# Reshaping a nanobody against a bacterial CBS domain protein

A lone cysteine sits in a loop of the target, a bacterial CBS domain-containing protein, with aspartates and hydrophobic side chains nearby. The binder is a nanobody whose three binding loops are called CDR1, CDR2 and CDR3.

Target sequence: MELKDITKEAVTISEYATLAEAIDMMLTAHTNTLLVTDENGILVGEVSVSDLFDGIMPRNIDGDNALAFMESEAAFAEAVHAAHDTAVSDFMSCDFDSVHPNSSLMEVASIAIAHNRGRIPVVDHEDKPIGMISRQGLKHILGRFLHQK

Starting nanobody: QVQLVESGGGLVQAGDSLRLACAASGITDSIKVMGWFRQAPGKEREYIARILTIGSSGYYADSVKGRYTISRDNAKNTAYLQMNSLKPEDTANYYCAASGGKRFEYDPSAYDYWGQGTQVTVSS

Backbone model:
Amino acid sequence: MELKDITKEAVTISEYATLAEAIDMMLTAHTNTLLVTDENGILVGEVSVSDLFDGIMPRNIDGDNALAFMESEAAFAEAVHAAHDTAVSDFMSCDFDSVHPNSSLMEVASIAIAHNRGRIPVVDHEDKPIGMISRQGLKHILGRFLHQK
Amino acid sequence: QVQLVESGGGLVQAGDSLRLACAASGITDSIKVMGWFRQAPGKEREYIARILTIGSSGYYADSVKGRYTISRDNAKNTAYLQMNSLKPEDTANYYCAASGGKRFEYDPSAYDYWGQGTQVTVSS
Repeated sequence: MELKDITKEAVTISEYATLAEAIDMMLTAHTNTLLVTDENGILVGEVSVSDLFDGIMPRNIDGDNALAFMESEAAFAEAVHAAHDTAVSDFMSCDFDSVHPNSSLMEVASIAIAHNRGRIPVVDHEDKPIGMISRQGLKHILGRFLHQK
Repeated sequence: QVQLVESGGGLVQAGDSLRLACAASGITDSIKVMGWFRQAPGKEREYIARILTIGSSGYYADSVKGRYTISRDNAKNTAYLQMNSLKPEDTANYYCAASGGKRFEYDPSAYDYWGQGTQVTVSS
């Protein structure tokens, strides 16, 4: 098994795209993670579904207050509307680790364990995204080592 | 532990330029974002700009877009803020901040480490 065998096509979005466009992209492409690129195509961030919710929630809300806030469907709809044109660069996560196509399966596993990563971008030597390793890919790494002779 | 030290502040006249530097030291491997904020007397701390340790993008508040440029030297763990066409309303204490890449890096609460600040005063 080589890294390419568990690498899926990356779904990318511009850092200047809006929160609304990020939601629509995830829905259209059937993905829960977007890789965010700058104007030169360099990977600068990622957006998960939880990042979308964080982008919608008002500032200064902790988890307990967020649950109380979301008990109102009208308030939540208003928050989504108010946040819809927020730039992806304002709510993306910059806390990610990436690998290269020639990275070893052990390097990928180490990142997944040590940094609690469920998805790992694959970038070229110019840090441009060329793919992603999903939870399915991580599962296959475990299967390989379980059955290794 | 990360320590941030700002330099380059001072007294200048309107229209002048200044370059601020923020040198990071200590366990800097976790830094993903470096940013600049400012605070005028009696006002809340205002986001100015931030830069990532990867890519080439700087991100700016509207109030300084086109006048300020943020840059970074990763080998020196130093961020720079080039401030051009300074106005009296730019007078403030300027703070450097660093983060492990938390969301909303324009929000001061997203930053784990802060410098002591450097004063910039722009006279008319």

Numbering runs sequentially along each chain, without an antibody scheme. Every structure and outcome here is computed, and none comes from an experiment.

Initially, the binder's Gly101 forms a backbone hydrogen bond with target Cys94, while its Leu52 rests against that cysteine and target Val44. This design is the current lead until a mutant surpasses it.

## Glycine in place of Arg103

Q: Is predicted binding preserved, improved or reduced with glycine in place of Arg103?

A: Preserved. This CDR3 arginine forms salt bridges with target Asp51 and Asp54, whereas glycine only grazes Asp90 and Met92. Meanwhile, binder Lys32 settles against target Cys94, and binder Phe104 gains a backbone hydrogen bond with target Asp90, which may offset the loss. The substitution is not kept.

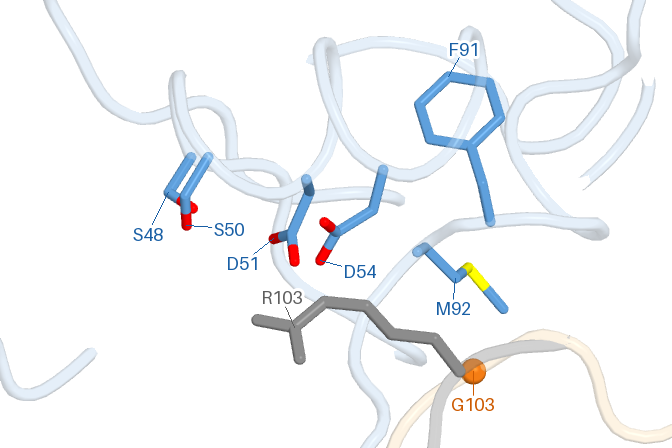
Glycine (orange) in place of Arg103 (gray), with target residues including Asp51, Asp54 and Met92 in blue. Only one of the repeated predictions is pictured each time, with dashes for its possible hydrogen bonds; a bond that most other predictions lack is treated as absent in the text.

## Tryptophan in place of Tyr106

Q: Does tryptophan in place of Tyr106 weaken or strengthen modelled binding?

A: Neither; it is about steady. Both rings at this CDR3 position lie against target Arg59 and Asp90. Tyrosine's hydrogen bond to Arg59 gives way to one from tryptophan to the Asp90 backbone, apparently an even trade. The current lead stands.

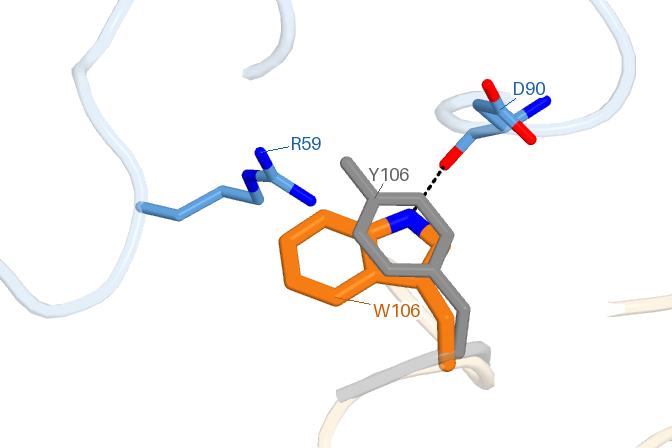
Tryptophan in place of Tyr106, beside target Arg59 and Asp90.

## Tyrosine in place of Arg50

Q: What verdict would you give tyrosine in place of Arg50?

A: Unfavourable; predicted binding drops sharply. Arg50, in CDR2, hydrogen-bonds to the backbone of target Ser89, and the mutant cannot be placed reliably on the target. A rigid, neutral ring may be a poor substitute for a flexible, positive donor near target Asp90. Arginine stays.

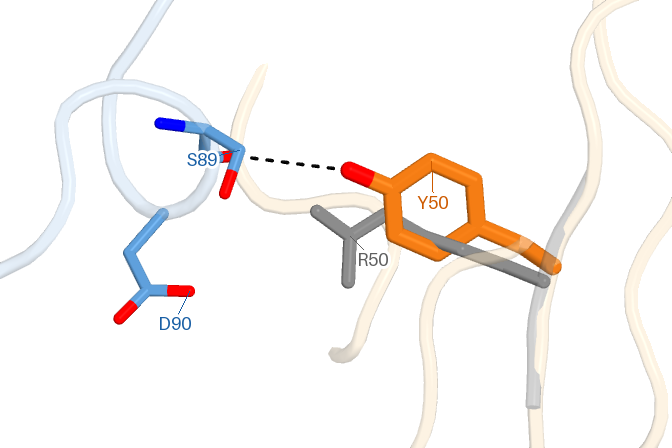
Tyrosine in place of Arg50, with target Ser89 and Asp90.

## Arginine in place of Ser30

Q: What does arginine in place of Ser30 do to the interaction?

A: It is predicted to tighten it. The CDR1 serine has no consistent partner, while arginine forms a salt bridge with target Asp97 and leans on His115. These gains seem to outweigh the nearby positive charge of target Arg117. This mutant becomes the current lead.

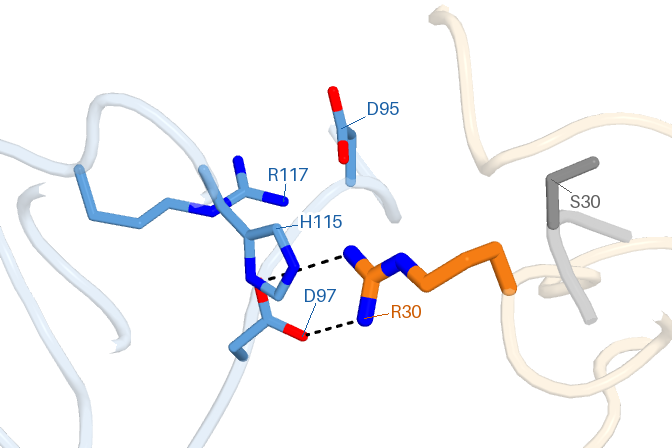
Arginine in place of Ser30, with target Asp95, Asp97, His115 and Arg117.

## Arginine in place of Leu52, glycine in place of Arg103

Q: With arginine in place of Leu52 and glycine in place of Arg103, would the complex be more or less stable?

A: More stable, by prediction. In CDR2, Arg52 keeps leucine's contacts with target Val44 and Cys94, adds Met92 and forms a salt bridge with Glu15. Gly103 again gives up the bridges to target Asp51 and Asp54.

Elsewhere, binder Arg50 and Lys102 gain salt bridges to target Asp90 and Asp95, respectively. Binder Lys32 trades target Phe96 and Asp97 for Cys94, and binder Ser56 loses a hydrogen bond to target Asp38. Arginine's hydrocarbon stem and charged tip plausibly suit a hydrophobic patch edged by acid, but Arg52 is not tested alone, so the credit belongs to the pair. Both are carried forward.

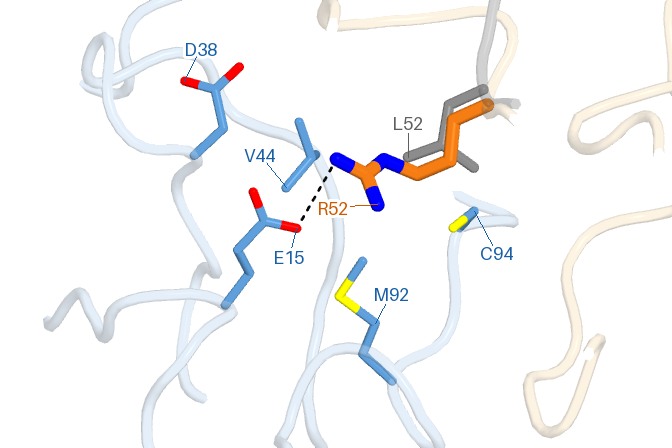
Arginine in place of Leu52, with target Glu15, Val44, Met92 and Cys94.

## Proline in place of Ile54, methionine in place of Phe104

Q: What's the verdict on proline in place of Ile54 together with methionine in place of Phe104?

A: Unfavourable, with much weaker predicted binding. In CDR2, Ile54 brushes target Ile42, Leu43, Val44 and Phe96. In CDR3, Phe104 nestles against target Asp54, Gly55, Arg59 and Phe91, with a backbone hydrogen bond to Asp90. The mutant yields no dependable complex. Proline may distort its loop, or methionine may fit less well than the ring, and the two effects cannot be separated. Neither is kept.

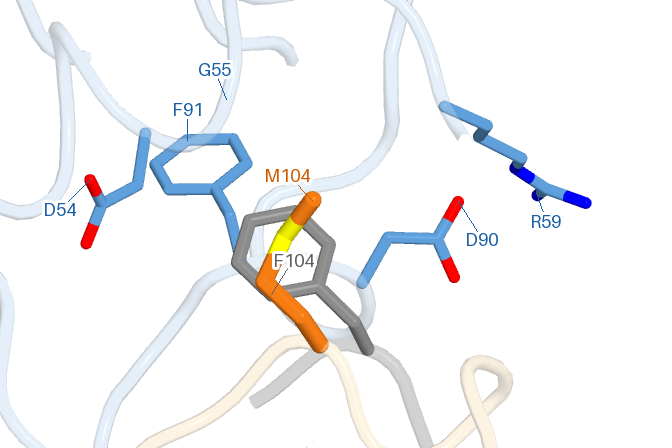
Methionine in place of Phe104, with target Asp54, Gly55, Arg59, Asp90 and Phe91.

## Tryptophan in place of Tyr106, revisited

Q: In the current lead, is predicted binding preserved, improved or reduced with tryptophan in place of Tyr106?

A: Greatly reduced. Tyr106 now rests only against target Asp90, and with tryptophan the binder's placement becomes uncertain. The contacts do not explain the difference from before, but a substitution tolerated in one sequence evidently need not be tolerated in another. Tyrosine stays.

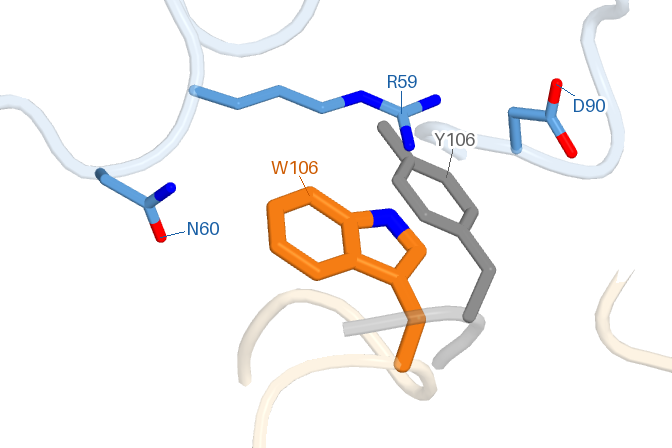
Tryptophan in place of Tyr106, with target Arg59, Asn60 and Asp90.

## Isoleucine in place of Phe104

Q: Does isoleucine in place of Phe104 weaken or strengthen binding?

A: It weakens predicted binding severely, and no convincing bound arrangement emerges. A shorter, branched side chain probably cannot cover target Asp54, Gly55, Arg59 and Phe91 as the flat ring does, so hydrophobicity alone seems insufficient. Phenylalanine is retained.

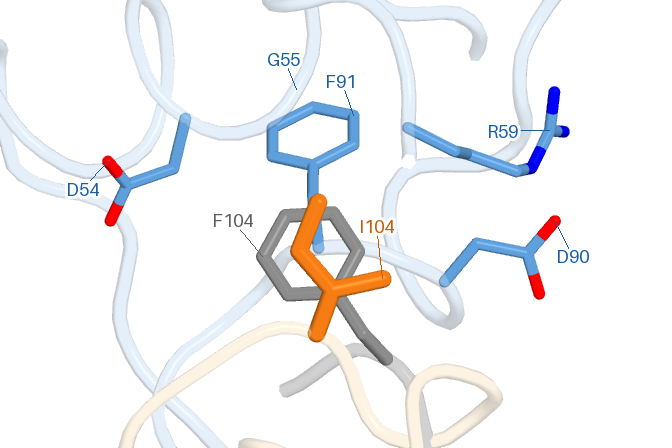
Isoleucine in place of Phe104, with target Asp54, Gly55, Arg59 and Phe91.

## Tyrosine in place of Gly55

Q: What verdict would you give tyrosine in place of the binder's Gly55?

A: Unfavourable; computed binding falls steeply. This CDR2 glycine skims target Asp38, Ile42 and Val44, perhaps leaving no room for a ring. The mutant has no reliable placement to confirm that, and it is set aside.

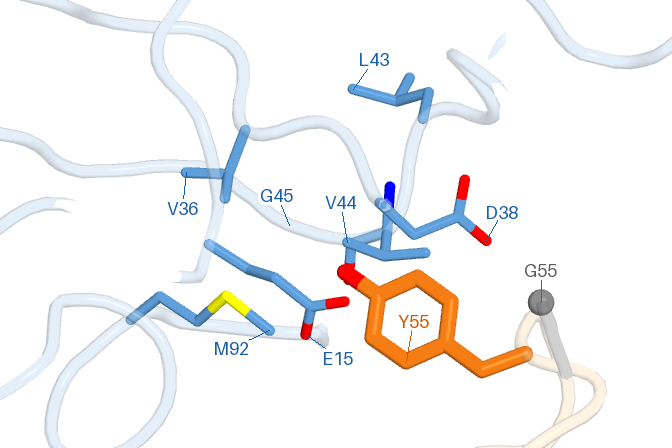
Tyrosine in place of binder Gly55, overlaid on the earlier design's pose near target Asp38, Leu43 and Val44.

## Aspartate in place of Gly55

Q: What does aspartate in place of the binder's Gly55 do to the interaction?

A: It loosens the modelled interaction greatly, again leaving the bound geometry unclear. Repulsion from target Asp38 could contribute, but neutral tyrosine also fails. Limited space, or a backbone shape that favours glycine, would fit both results. Glycine stays.

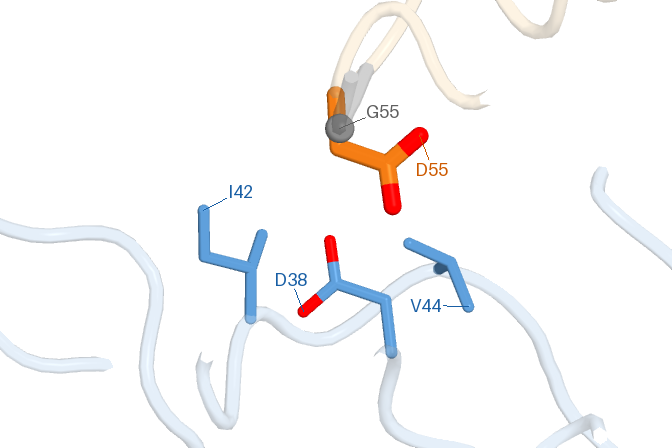
Aspartate in place of binder Gly55, overlaid on the earlier design's pose near target Asp38, Ile42 and Val44.

## Asparagine in place of Lys102

Q: With asparagine in place of Lys102, would the complex be more or less stable?

A: Far less stable, in the prediction. This CDR3 lysine forms a salt bridge with target Asp95, and the mutant finds no well-defined way to sit on the target. Asparagine presumably lacks the charge and reach that this acidic surface favours. The current lead is unchanged.

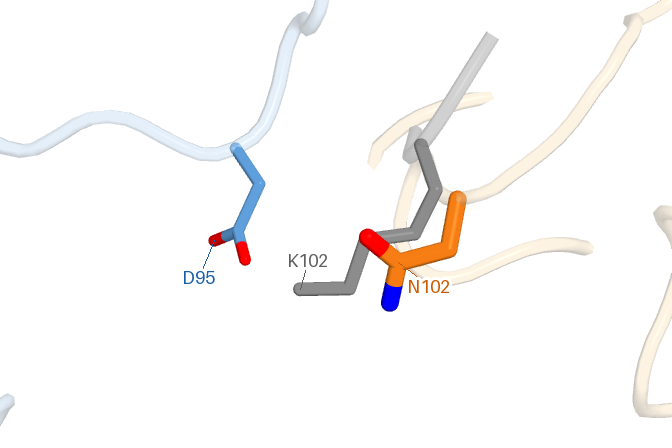
Asparagine in place of Lys102, overlaid on the earlier design's pose beside target Asp95.

## Tyrosine in place of Glu105

Q: What's the verdict on tyrosine in place of Glu105?

A: Favourable: predicted binding improves. The CDR3 glutamate makes no lasting contact. Tyrosine lies against target Asp90 and Cys94, hydrogen-bonds to the Met92 backbone and pairs its own backbone with that of Asp90. Removing a negative charge near an acidic surface may also help.

Binder Val33, Ile54 and Lys102 gain contacts with target Cys94, Phe96 and Ser93, respectively. Binder Arg30 loses salt bridges to target Asp95 and Asp97, and binder Arg52 leaves target Met92. This mutant becomes the current lead.

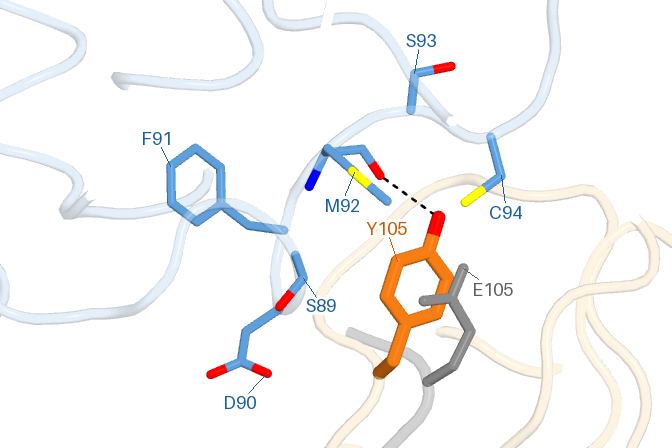
Tyrosine in place of Glu105, along target Ser89 through Cys94.

## Leucine in place of Arg52, serine in place of Tyr105

Q: Is predicted binding preserved, improved or reduced with leucine in place of Arg52 and serine in place of Tyr105?

A: Greatly reduced. Leucine still touches target Val44 and Cys94 but cannot bridge to Glu15, and serine keeps only the backbone bond to Asp90. Binder Arg50 loses its bridge to target Asp90, and binder Lys102 its hydrogen bond to target Ser93, although binder Lys32 regains target Phe96 and Asp97. Either substitution, or both, could be responsible, and neither is kept.

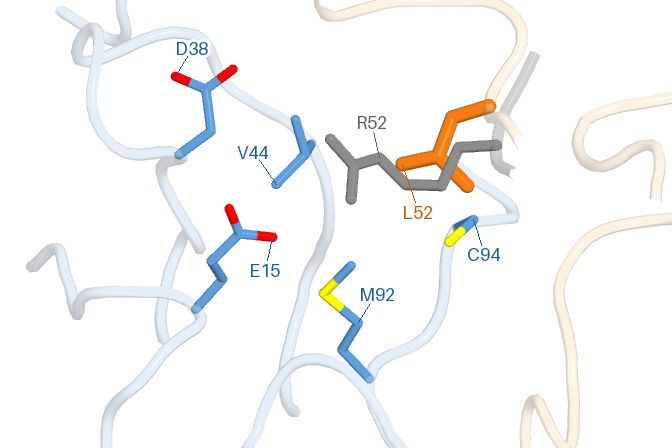
Leucine in place of Arg52, with target Glu15, Val44 and Cys94.

## Phenylalanine in place of Ile54, isoleucine in place of Tyr105

Q: Do phenylalanine in place of Ile54 and isoleucine in place of Tyr105 weaken or strengthen binding?

A: They weaken predicted binding severely. Phe54 adds target Val44 and Cys94 to the existing Phe96 contact, while Ile105 holds Asp90 but loses Cys94 and Met92. Binder Arg30 recovers its salt bridges, yet Arg50 loses its bridge to target Asp90 and Lys102 its hold on target Ser93. Both mutants that replace Tyr105 fare badly, which suggests that it matters without isolating its effect. The current lead stands.

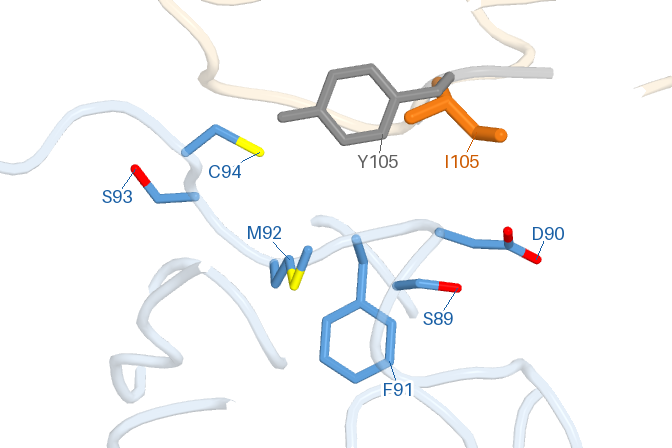
Isoleucine in place of Tyr105, with target Asp90, Met92 and Cys94.

## Arginine in place of Tyr106

Q: What verdict would you give arginine in place of Tyr106?

A: Favourable; predicted binding goes up. Arginine keeps tyrosine's contact with target Asp90 and adds a salt bridge to it, a likely benefit that neither tyrosine nor tryptophan can offer. Binder Phe104 shifts from target Gly55 and Phe91 to Arg59 and Asp90, while binder Tyr105 picks up Phe91. The substitution is kept.

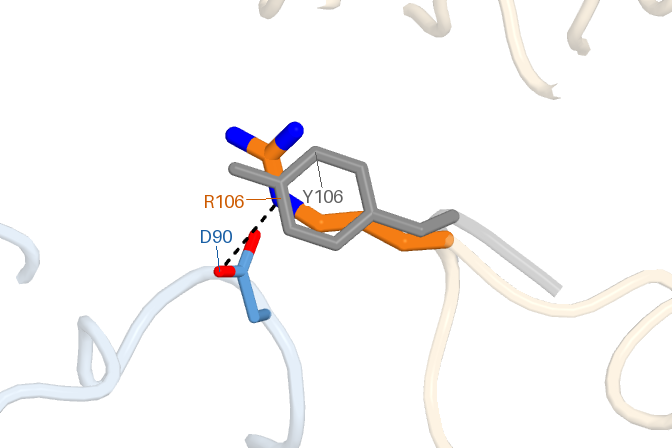
Arginine in place of Tyr106, beside target Asp90.

## What this target wants

The best design overall carries Arg30, Arg52, Gly103, Tyr105 and Arg106. Its interface is modelled with confidence, and it is predicted to bind far better than the starting nanobody.

Final sequence: QVQLVESGGGLVQAGDSLRLACAASGITDRIKVMGWFRQAPGKEREYIARIRTIGSSGYYADSVKGRYTISRDNAKNTAYLQMNSLKPEDTANYYCAASGGKGFYRDPSAYDYWGQGTQVTVSS

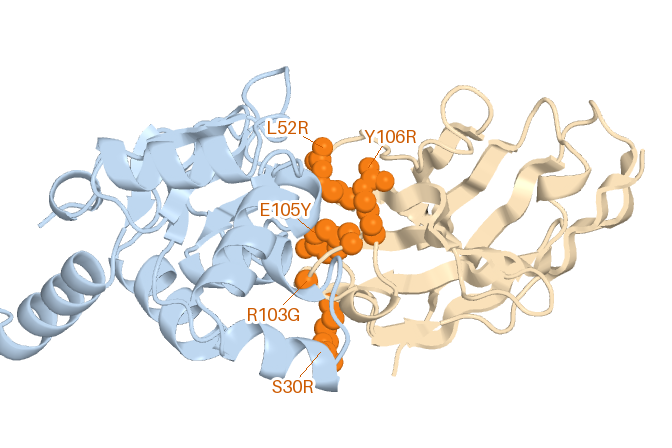
The final complex, with the target pale blue, the binder pale orange and side chains that differ from the start as orange spheres.

The predictions favour long, positive side chains placed against the target's acids. Binder Arg50 and Arg106 pair with target Asp90, Arg52 with target Glu15, and Lys102, in the final complex, with target Asp51. Not every salt bridge appears essential: binder Arg103 is dispensable, and Arg30 helps when introduced but ends without a steady contact.

They also favour aromatic rings in CDR3, with Phe104 against target Arg59, Thr86 and Asp90, and Tyr105 along target Asp90 to Cys94. The backbones of binder Gly101 and Tyr105 hydrogen-bond to the two ends of that stretch.

They disfavour replacing binder Gly55, putting tyrosine at 50 or asparagine at 102, and removing the ring at 104 or, less certainly, at 105. Tryptophan at 106 is neutral in one design and very costly in another, so a substitution needs checking again whenever the sequence around it changes.